User: What surface does this nanobody cover on its target, a CENP-V/GFA domain-containing protein from Agaricomycetidae?

Target: MSALKGQCLCGQSTVTIENGENYKDQLLCHCWDCKQTSGSAFATNVIALRKDVKIEGPSIKEFKAKVPSGNIVTRVFCGTCGSALSHFSVAFGESQAVQTGNFRDFASKPITKEIWVKDRWAGIPAVPDAIQVQIE

Starting binder: DVQLVESGGGLVQAGGSLGLSCAASGTLSFLYIMGWYRQAPGKQREMVATSLFNGVTNYADSAKGRFTISRDNAKNTVYLQMNSLKPEDTAVYYCNYVEIVSHDESEDYWGQGTQVTVSS

Expert: CDR1 covers the target's hydrophobic strand residues Ile115, Ile131 and Val133. CDR2 lies across Ile47 and Leu49, beside charged Lys51 and Glu94, while CDR3 reaches Asn71, Ala91 and Trp116. Numbering runs sequentially along each chain. All structures and binding effects here are computed, not measured.

User: Would Y59F with S106L destabilise the complex? Binder Tyr59 in CDR2 grazes target Lys51, and Ser106 in CDR3 rests on target Ala91.

Expert: Yes, it is likely to be greatly destabilised. No reliable binding arrangement emerges, so neither substitution can be singled out. The starting design remains the incumbent, the best so far.

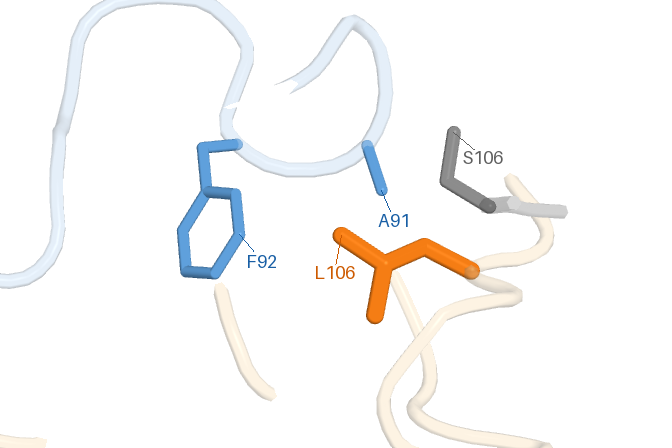
S106L overlaid on the earlier pose near target Ala91 and Phe92, with the old side chain gray, the new orange and target residues blue. Throughout, dashed lines are the polar contacts of just the one model drawn; only those that persist from model to model count as bonds in the text.

User: Does F30H with E99K bind more tightly or more loosely? Binder Phe30 in CDR1 touches target Ile131 and Val133; Glu99 in CDR3 has no steady partner.

Expert: More tightly, by prediction, making this the incumbent. His30 keeps both contacts and adds target Lys113, perhaps suiting a partly polar edge. Lys99 finds no steady partner, though its charge could contribute.

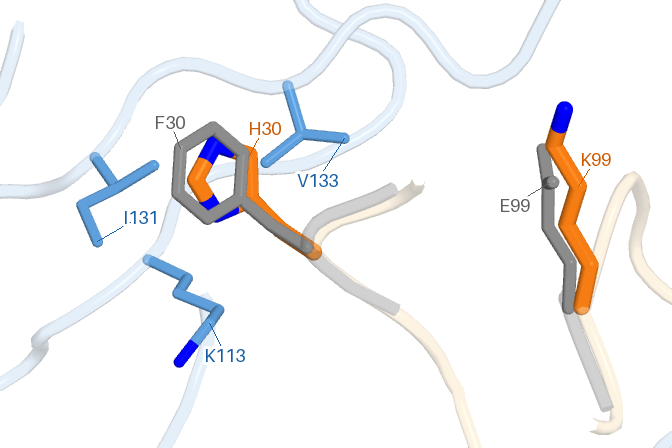
F30H and E99K, with target Lys113, Ile131 and Val133.

User: Is binding preserved with L31M and L52E? Binder Leu31 in CDR1 contacts target Ile115 and Ile135; Leu52 in CDR2 covers target Ile47 and Leu49.

Expert: No, predicted binding falls sharply, with no dependable pose. Burying glutamate's charge against hydrophobic side chains is a plausible cause.

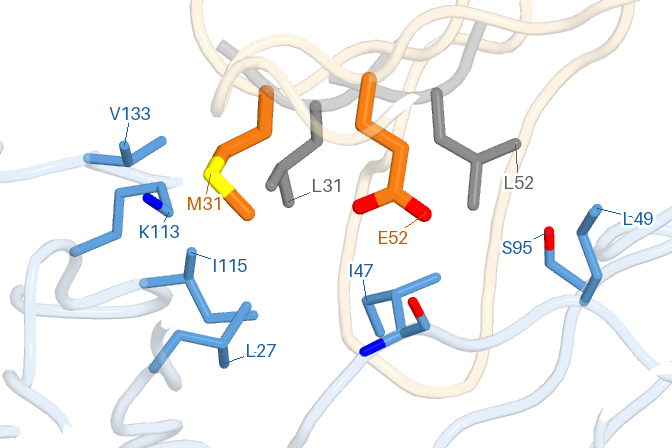
L31M and L52E, with target Ile47, Leu49 and Ile115.

User: Would you expect L52F, V101L and S102Q to destabilise the complex? Binder Leu52 covers that same patch; in CDR3, Val101 and Ser102 brush target Ile135, the serine also Ala91 and Trp116.

Expert: Yes, it is likely destabilised. Phe52 trades target Ile47 for Ser95, and Leu101 makes only glancing contacts. Gln102 meets target Trp116, which binder His103 loses. The larger side chains may unseat their neighbours.

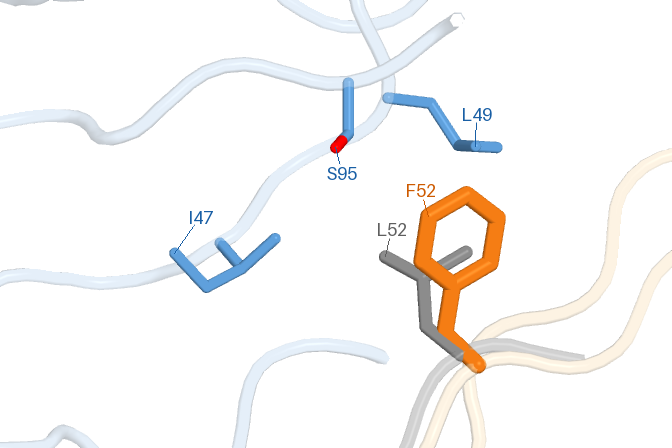
L52F, with target Ile47, Leu49 and Ser95.

User: Is H30I with T57V tighter or looser than the incumbent? Binder His30 touches target Lys113, Ile131 and Val133; Thr57 in CDR2 skims target Leu49.

Expert: Neither; predicted binding is about equal, so the incumbent stays. Both replacements keep the same partners, suggesting that position 30 can manage without a ring.

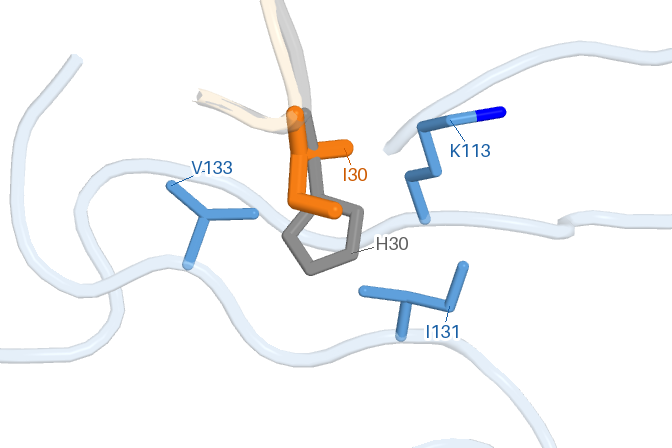
H30I, with target Lys113, Ile131 and Val133.

User: Does binding survive F53D, V98H and E105G? Binder Phe53 in CDR2 lies against target Leu27, Ile47 and Lys113. In CDR3, Val98 lacks a steady partner and Glu105 touches target Ser69.

Expert: It is predicted to improve, and all three carry forward. Asp53 forms a salt bridge with target Lys113, while His98 hydrogen-bonds to the backbone of target Ala91, which Gly105 grazes. These polar links may outweigh the lost aromatic packing.

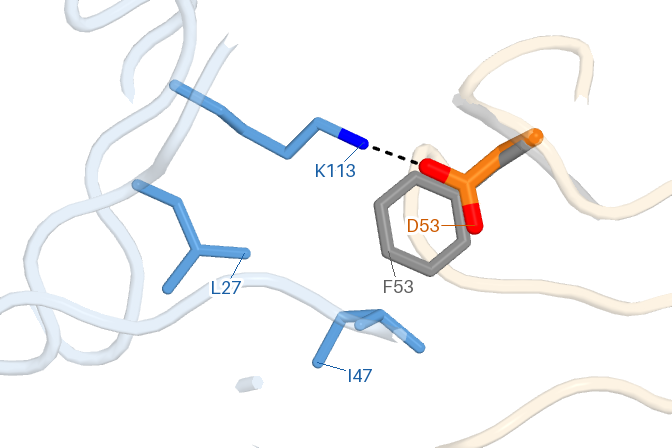
F53D, with target Leu27, Ile47 and Lys113.

User: Would H30M, N54L and N58D destabilise the complex? Binder His30 still contacts target Lys113, Ile131 and Val133. In CDR2, Asn54 bonds to target Ile47's backbone, while Asn58 touches target Leu49 and hydrogen-bonds to Lys51 and Glu94.

Expert: Yes, severely, the predictions say. Met30 packs less widely, and Leu54 meets target Asp25 but loses the backbone bond. Asp58 pairs with target Lys51 yet abandons Glu94, probably because aspartate repels it and cannot donate a hydrogen bond.

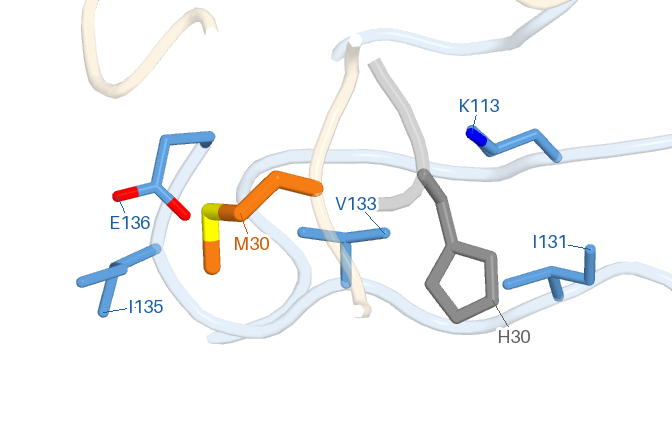
H30M, with target Lys113, Ile131 and Val133.

User: Do I33P, L52I and V101N tighten or loosen binding? Binder Ile33 in CDR1 leans on target Glu94, Leu52 covers target Ile47 and Leu49, and Val101 skims target Trp116, Ile135 and Glu136.

Expert: They likely loosen it greatly, leaving no convincing pose. Proline may distort the backbone, and isoleucine's branching may fit poorly, but the cause is unresolved.

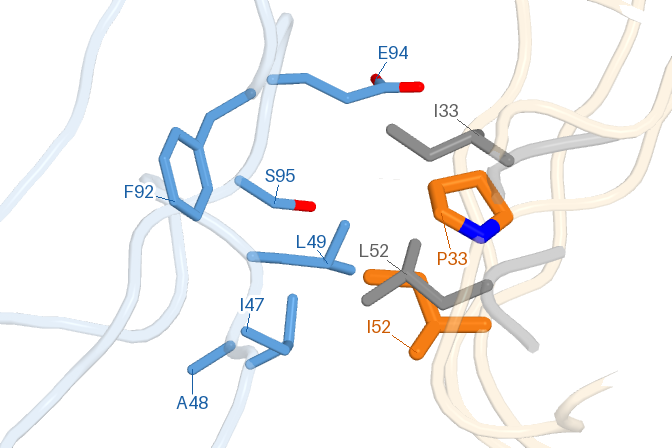
L52I and I33P, with target Ile47, Leu49 and Glu94.

User: Is binding preserved with T50Q, N58Y and H98Y? Binder Thr50 in CDR2 hydrogen-bonds to target Glu94, Asn58 to target Lys51 and Glu94, and His98 to target Ala91.

Expert: No, expected binding is far weaker, and the mutant cannot be placed reliably. Three hydrogen-bonding side chains grow at once, possibly overshooting their partners.

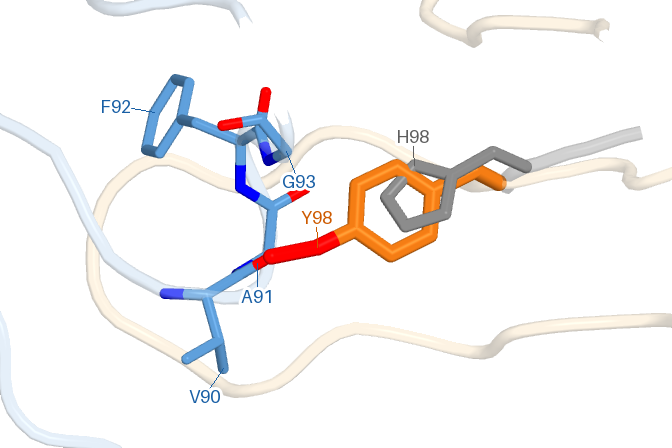
H98Y, with target Val90, Ala91 and Phe92.

User: Would D53F, V101S and S106P destabilise the complex? Binder Asp53 pairs with target Lys113, Val101 brushes target Trp116, Ile135 and Glu136, and Ser106 touches target Ala91.

Expert: No, it is likely stabilised, and this becomes the incumbent. Phe53 rests against target Ile47 and Lys113. Ser101 hydrogen-bonds to target Glu136 and, backbone to backbone, to Ala91. Pro106 covers target Val90 and Ala91, and binder Ile100 gains target Phe92. Together, a small hydroxyl side chain and a rigid proline may seat CDR3 better.

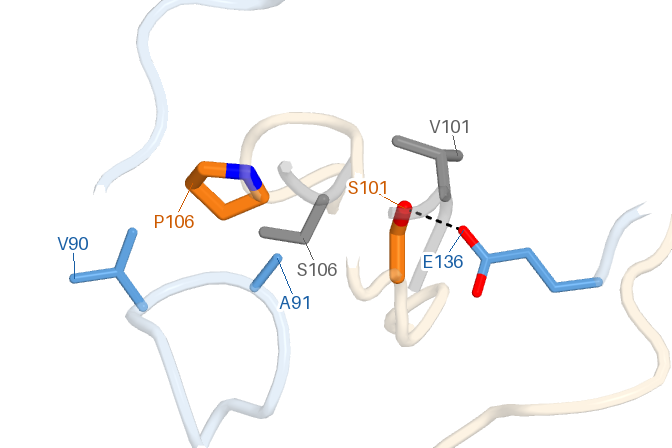
V101S and S106P near target Val90, Ala91 and Glu136, with the old binder overlaid on the new pose.

User: Is S101V with S102G tighter or looser? Both binder serines hydrogen-bond to target Glu136; the first also bonds to Ala91, and the second touches Phe92.

Expert: Looser, as modelled. Val101 and Gly102 merely graze target Ala91. Losing both hydroxyls probably undoes the hydrogen-bond network holding this loop.

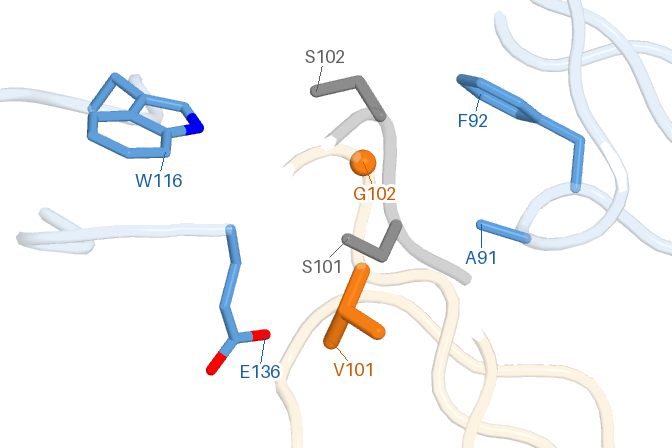
S102G and S101V, with target Ala91, Phe92 and Glu136.

User: Does binding hold with V56W, N58I and D104H? Binder Val56 in CDR2 nestles against target Asn22, Tyr23 and Leu49, and Asn58 bridges target Lys51 and Glu94. Asp104 in CDR3 has a backbone bond with target Asn71 and lies near like-charged Glu136.

Expert: No, predicted binding drops steeply, without a credible pose. Tryptophan may be too bulky, and isoleucine cannot supply asparagine's hydrogen bonds.

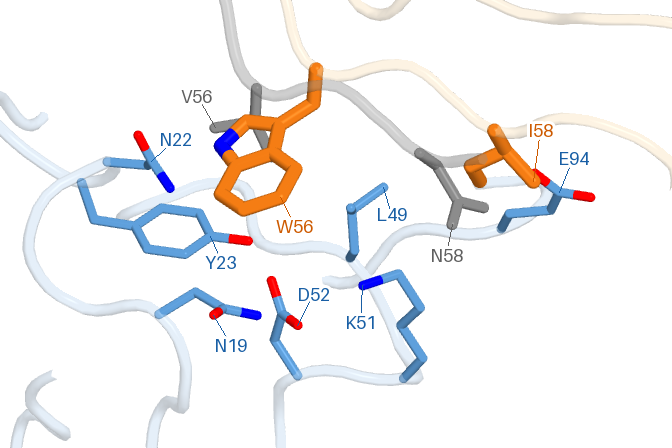
V56W and N58I, with target Tyr23, Leu49, Lys51 and Glu94.

User: Would I33H, I100W and D104W destabilise the complex? Binder Ile33, Ile100 in CDR3 and Asp104 contact target Glu94, Phe92 and Asn71, respectively.

Expert: Yes, it is likely destabilised. His33 bonds to target Ser95, Trp100 adds target Ile47 and Ile115, and Trp104 leans on target Glu136. However, binder Leu52 loses target Ile47, so the new packing may come at CDR2's expense.

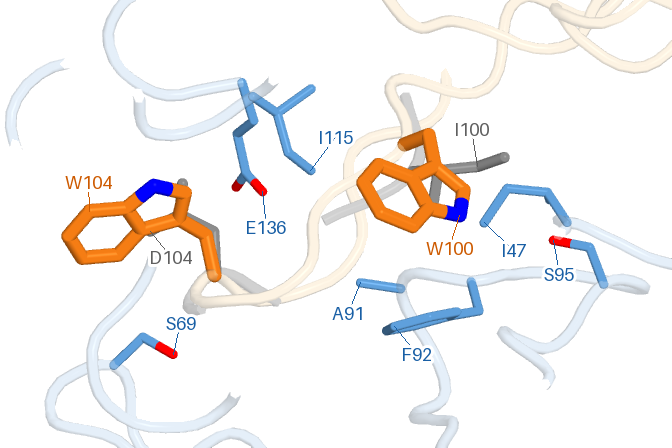
I100W and D104W, with target Ile47, Phe92, Ile115 and Glu136.

User: Do T50K, V56F and D104Q tighten or loosen binding? Binder Thr50 bonds to target Glu94, Val56 touches target Asn22, Tyr23 and Leu49, and Asp104 bonds to target Asn71.

Expert: The prediction is much looser binding, with no trustworthy pose. Lysine could in principle pair with target Glu94, but crowding at binder positions 50 and 56 may outweigh that attraction.

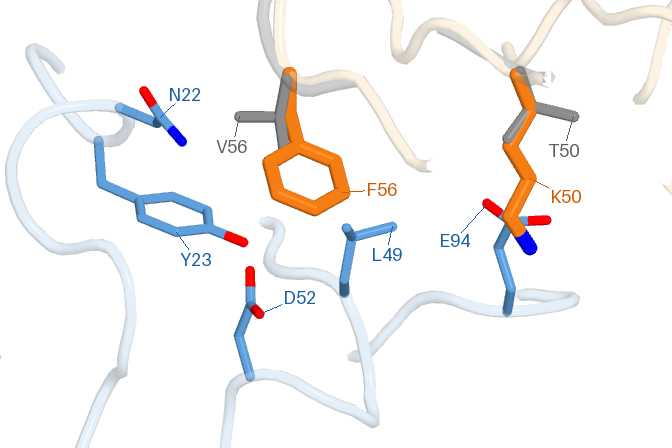
V56F and T50K overlaid on the earlier pose, with target Tyr23, Leu49 and Glu94.

User: Is binding preserved with V56I and N58S? Binder Val56 contacts target Asn22, Tyr23 and Leu49; Asn58 contacts target Leu49, Lys51 and Glu94.

Expert: No, it is predicted to weaken. Ile56 keeps the same partners, but Ser58 retains only target Leu49. Serine seems too short to bridge the charged pair.

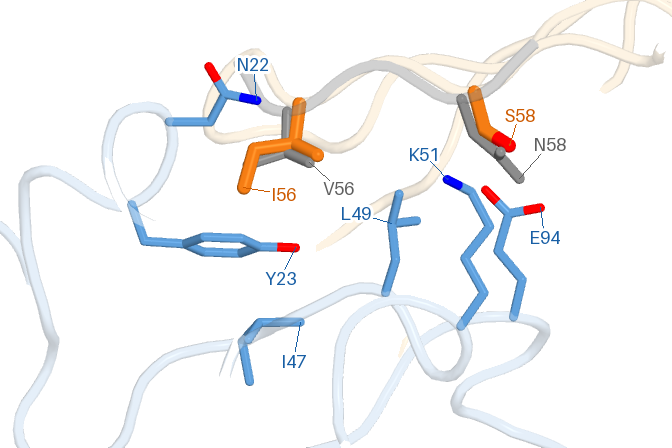
V56I and N58S, with target Tyr23, Leu49, Lys51 and Glu94.

User: Would L31M with T50H destabilise the complex? Binder Leu31 touches target Lys113 and Ile115; Thr50 bonds to target Glu94.

Expert: Yes, likely by a large margin. Met31 contacts target Ile47 and Ile115. His50 presses against target Glu94 without hydrogen-bonding, and binder Asn58 loses its hydrogen bonds too, suggesting that the ring disrupts this polar cluster.

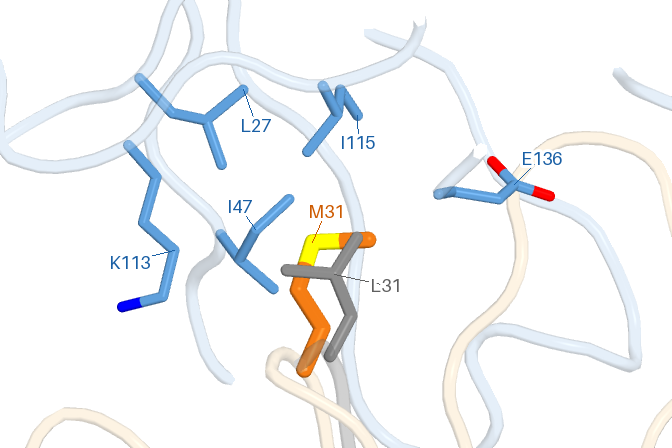
L31M, with target Ile47, Lys113 and Ile115.

User: Is the I33N, S101F and D104Y mutant tighter or looser? Binder Ile33 touches target Glu94, Ser101 bonds to target Ala91 and Glu136, and Asp104 to target Asn71.

Expert: Far looser, by prediction. Asn33 only skims target Ser95. Phe101 contacts target Ile47, Phe92, Ile115 and Glu136, and Tyr104 meets target Trp116 and Ile135. The old hydrogen bonds vanish and binder Leu52 loses target Ile47, losses the aromatic packing apparently cannot repay.

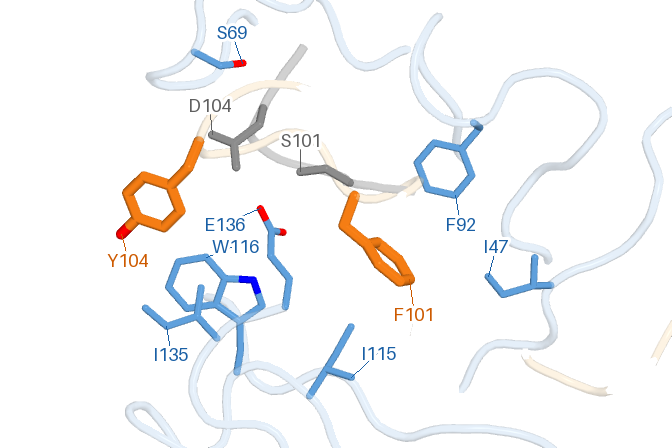
S101F and D104Y, with target Ile47, Phe92, Trp116 and Glu136.

User: Which design is best overall?

Expert: The incumbent carrying F30H, V98H, E99K, V101S, E105G and S106P, with Phe53 restored. Its interface is confidently modelled, and it is predicted to bind far better than the start.

Final binder: DVQLVESGGGLVQAGGSLGLSCAASGTLSHLYIMGWYRQAPGKQREMVATSLFNGVTNYADSAKGRFTISRDNAKNTVYLQMNSLKPEDTAVYYCNYHKISSHDGPEDYWGQGTQVTVSS

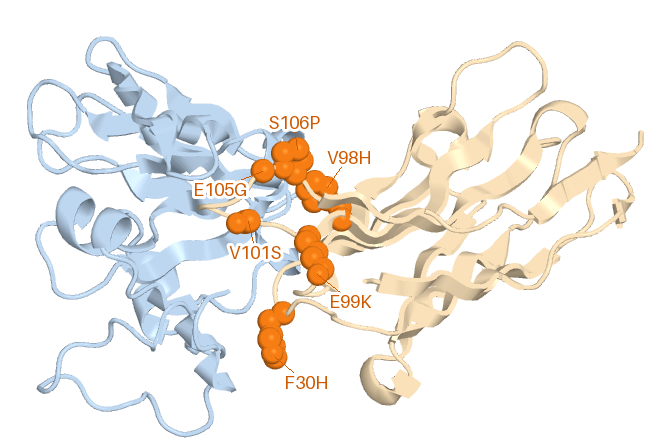
The whole final complex, target pale blue and binder pale orange, with side chains that differ from the start as orange spheres.

User: What does this target want from a binder?

Expert: The predictions favor a closely fitted CDR2: moderately sized hydrophobic Leu52 and Val56 around target Leu49, Asn54 bonding to target Ile47's backbone, and compact, neutral Thr50 and Asn58 bonding to target Glu94. In CDR1, they favor aliphatic Leu31 and Ile33. Binder position 30 appears to accept histidine or isoleucine, and position 53 phenylalanine or aspartate.

In CDR3, they favor His98 and Pro106 against target Ala91, Ile100 on target Phe92, and serines at 101 and 102 bonding to target Glu136.

Because the substitutions come in groups, these individual preferences are inferences. The predictions argue against charge at binder position 52, extra bulk at 50 or 56, replacing Asn58, and large aromatics at 100, 101 or 104, where added contacts can cost established ones.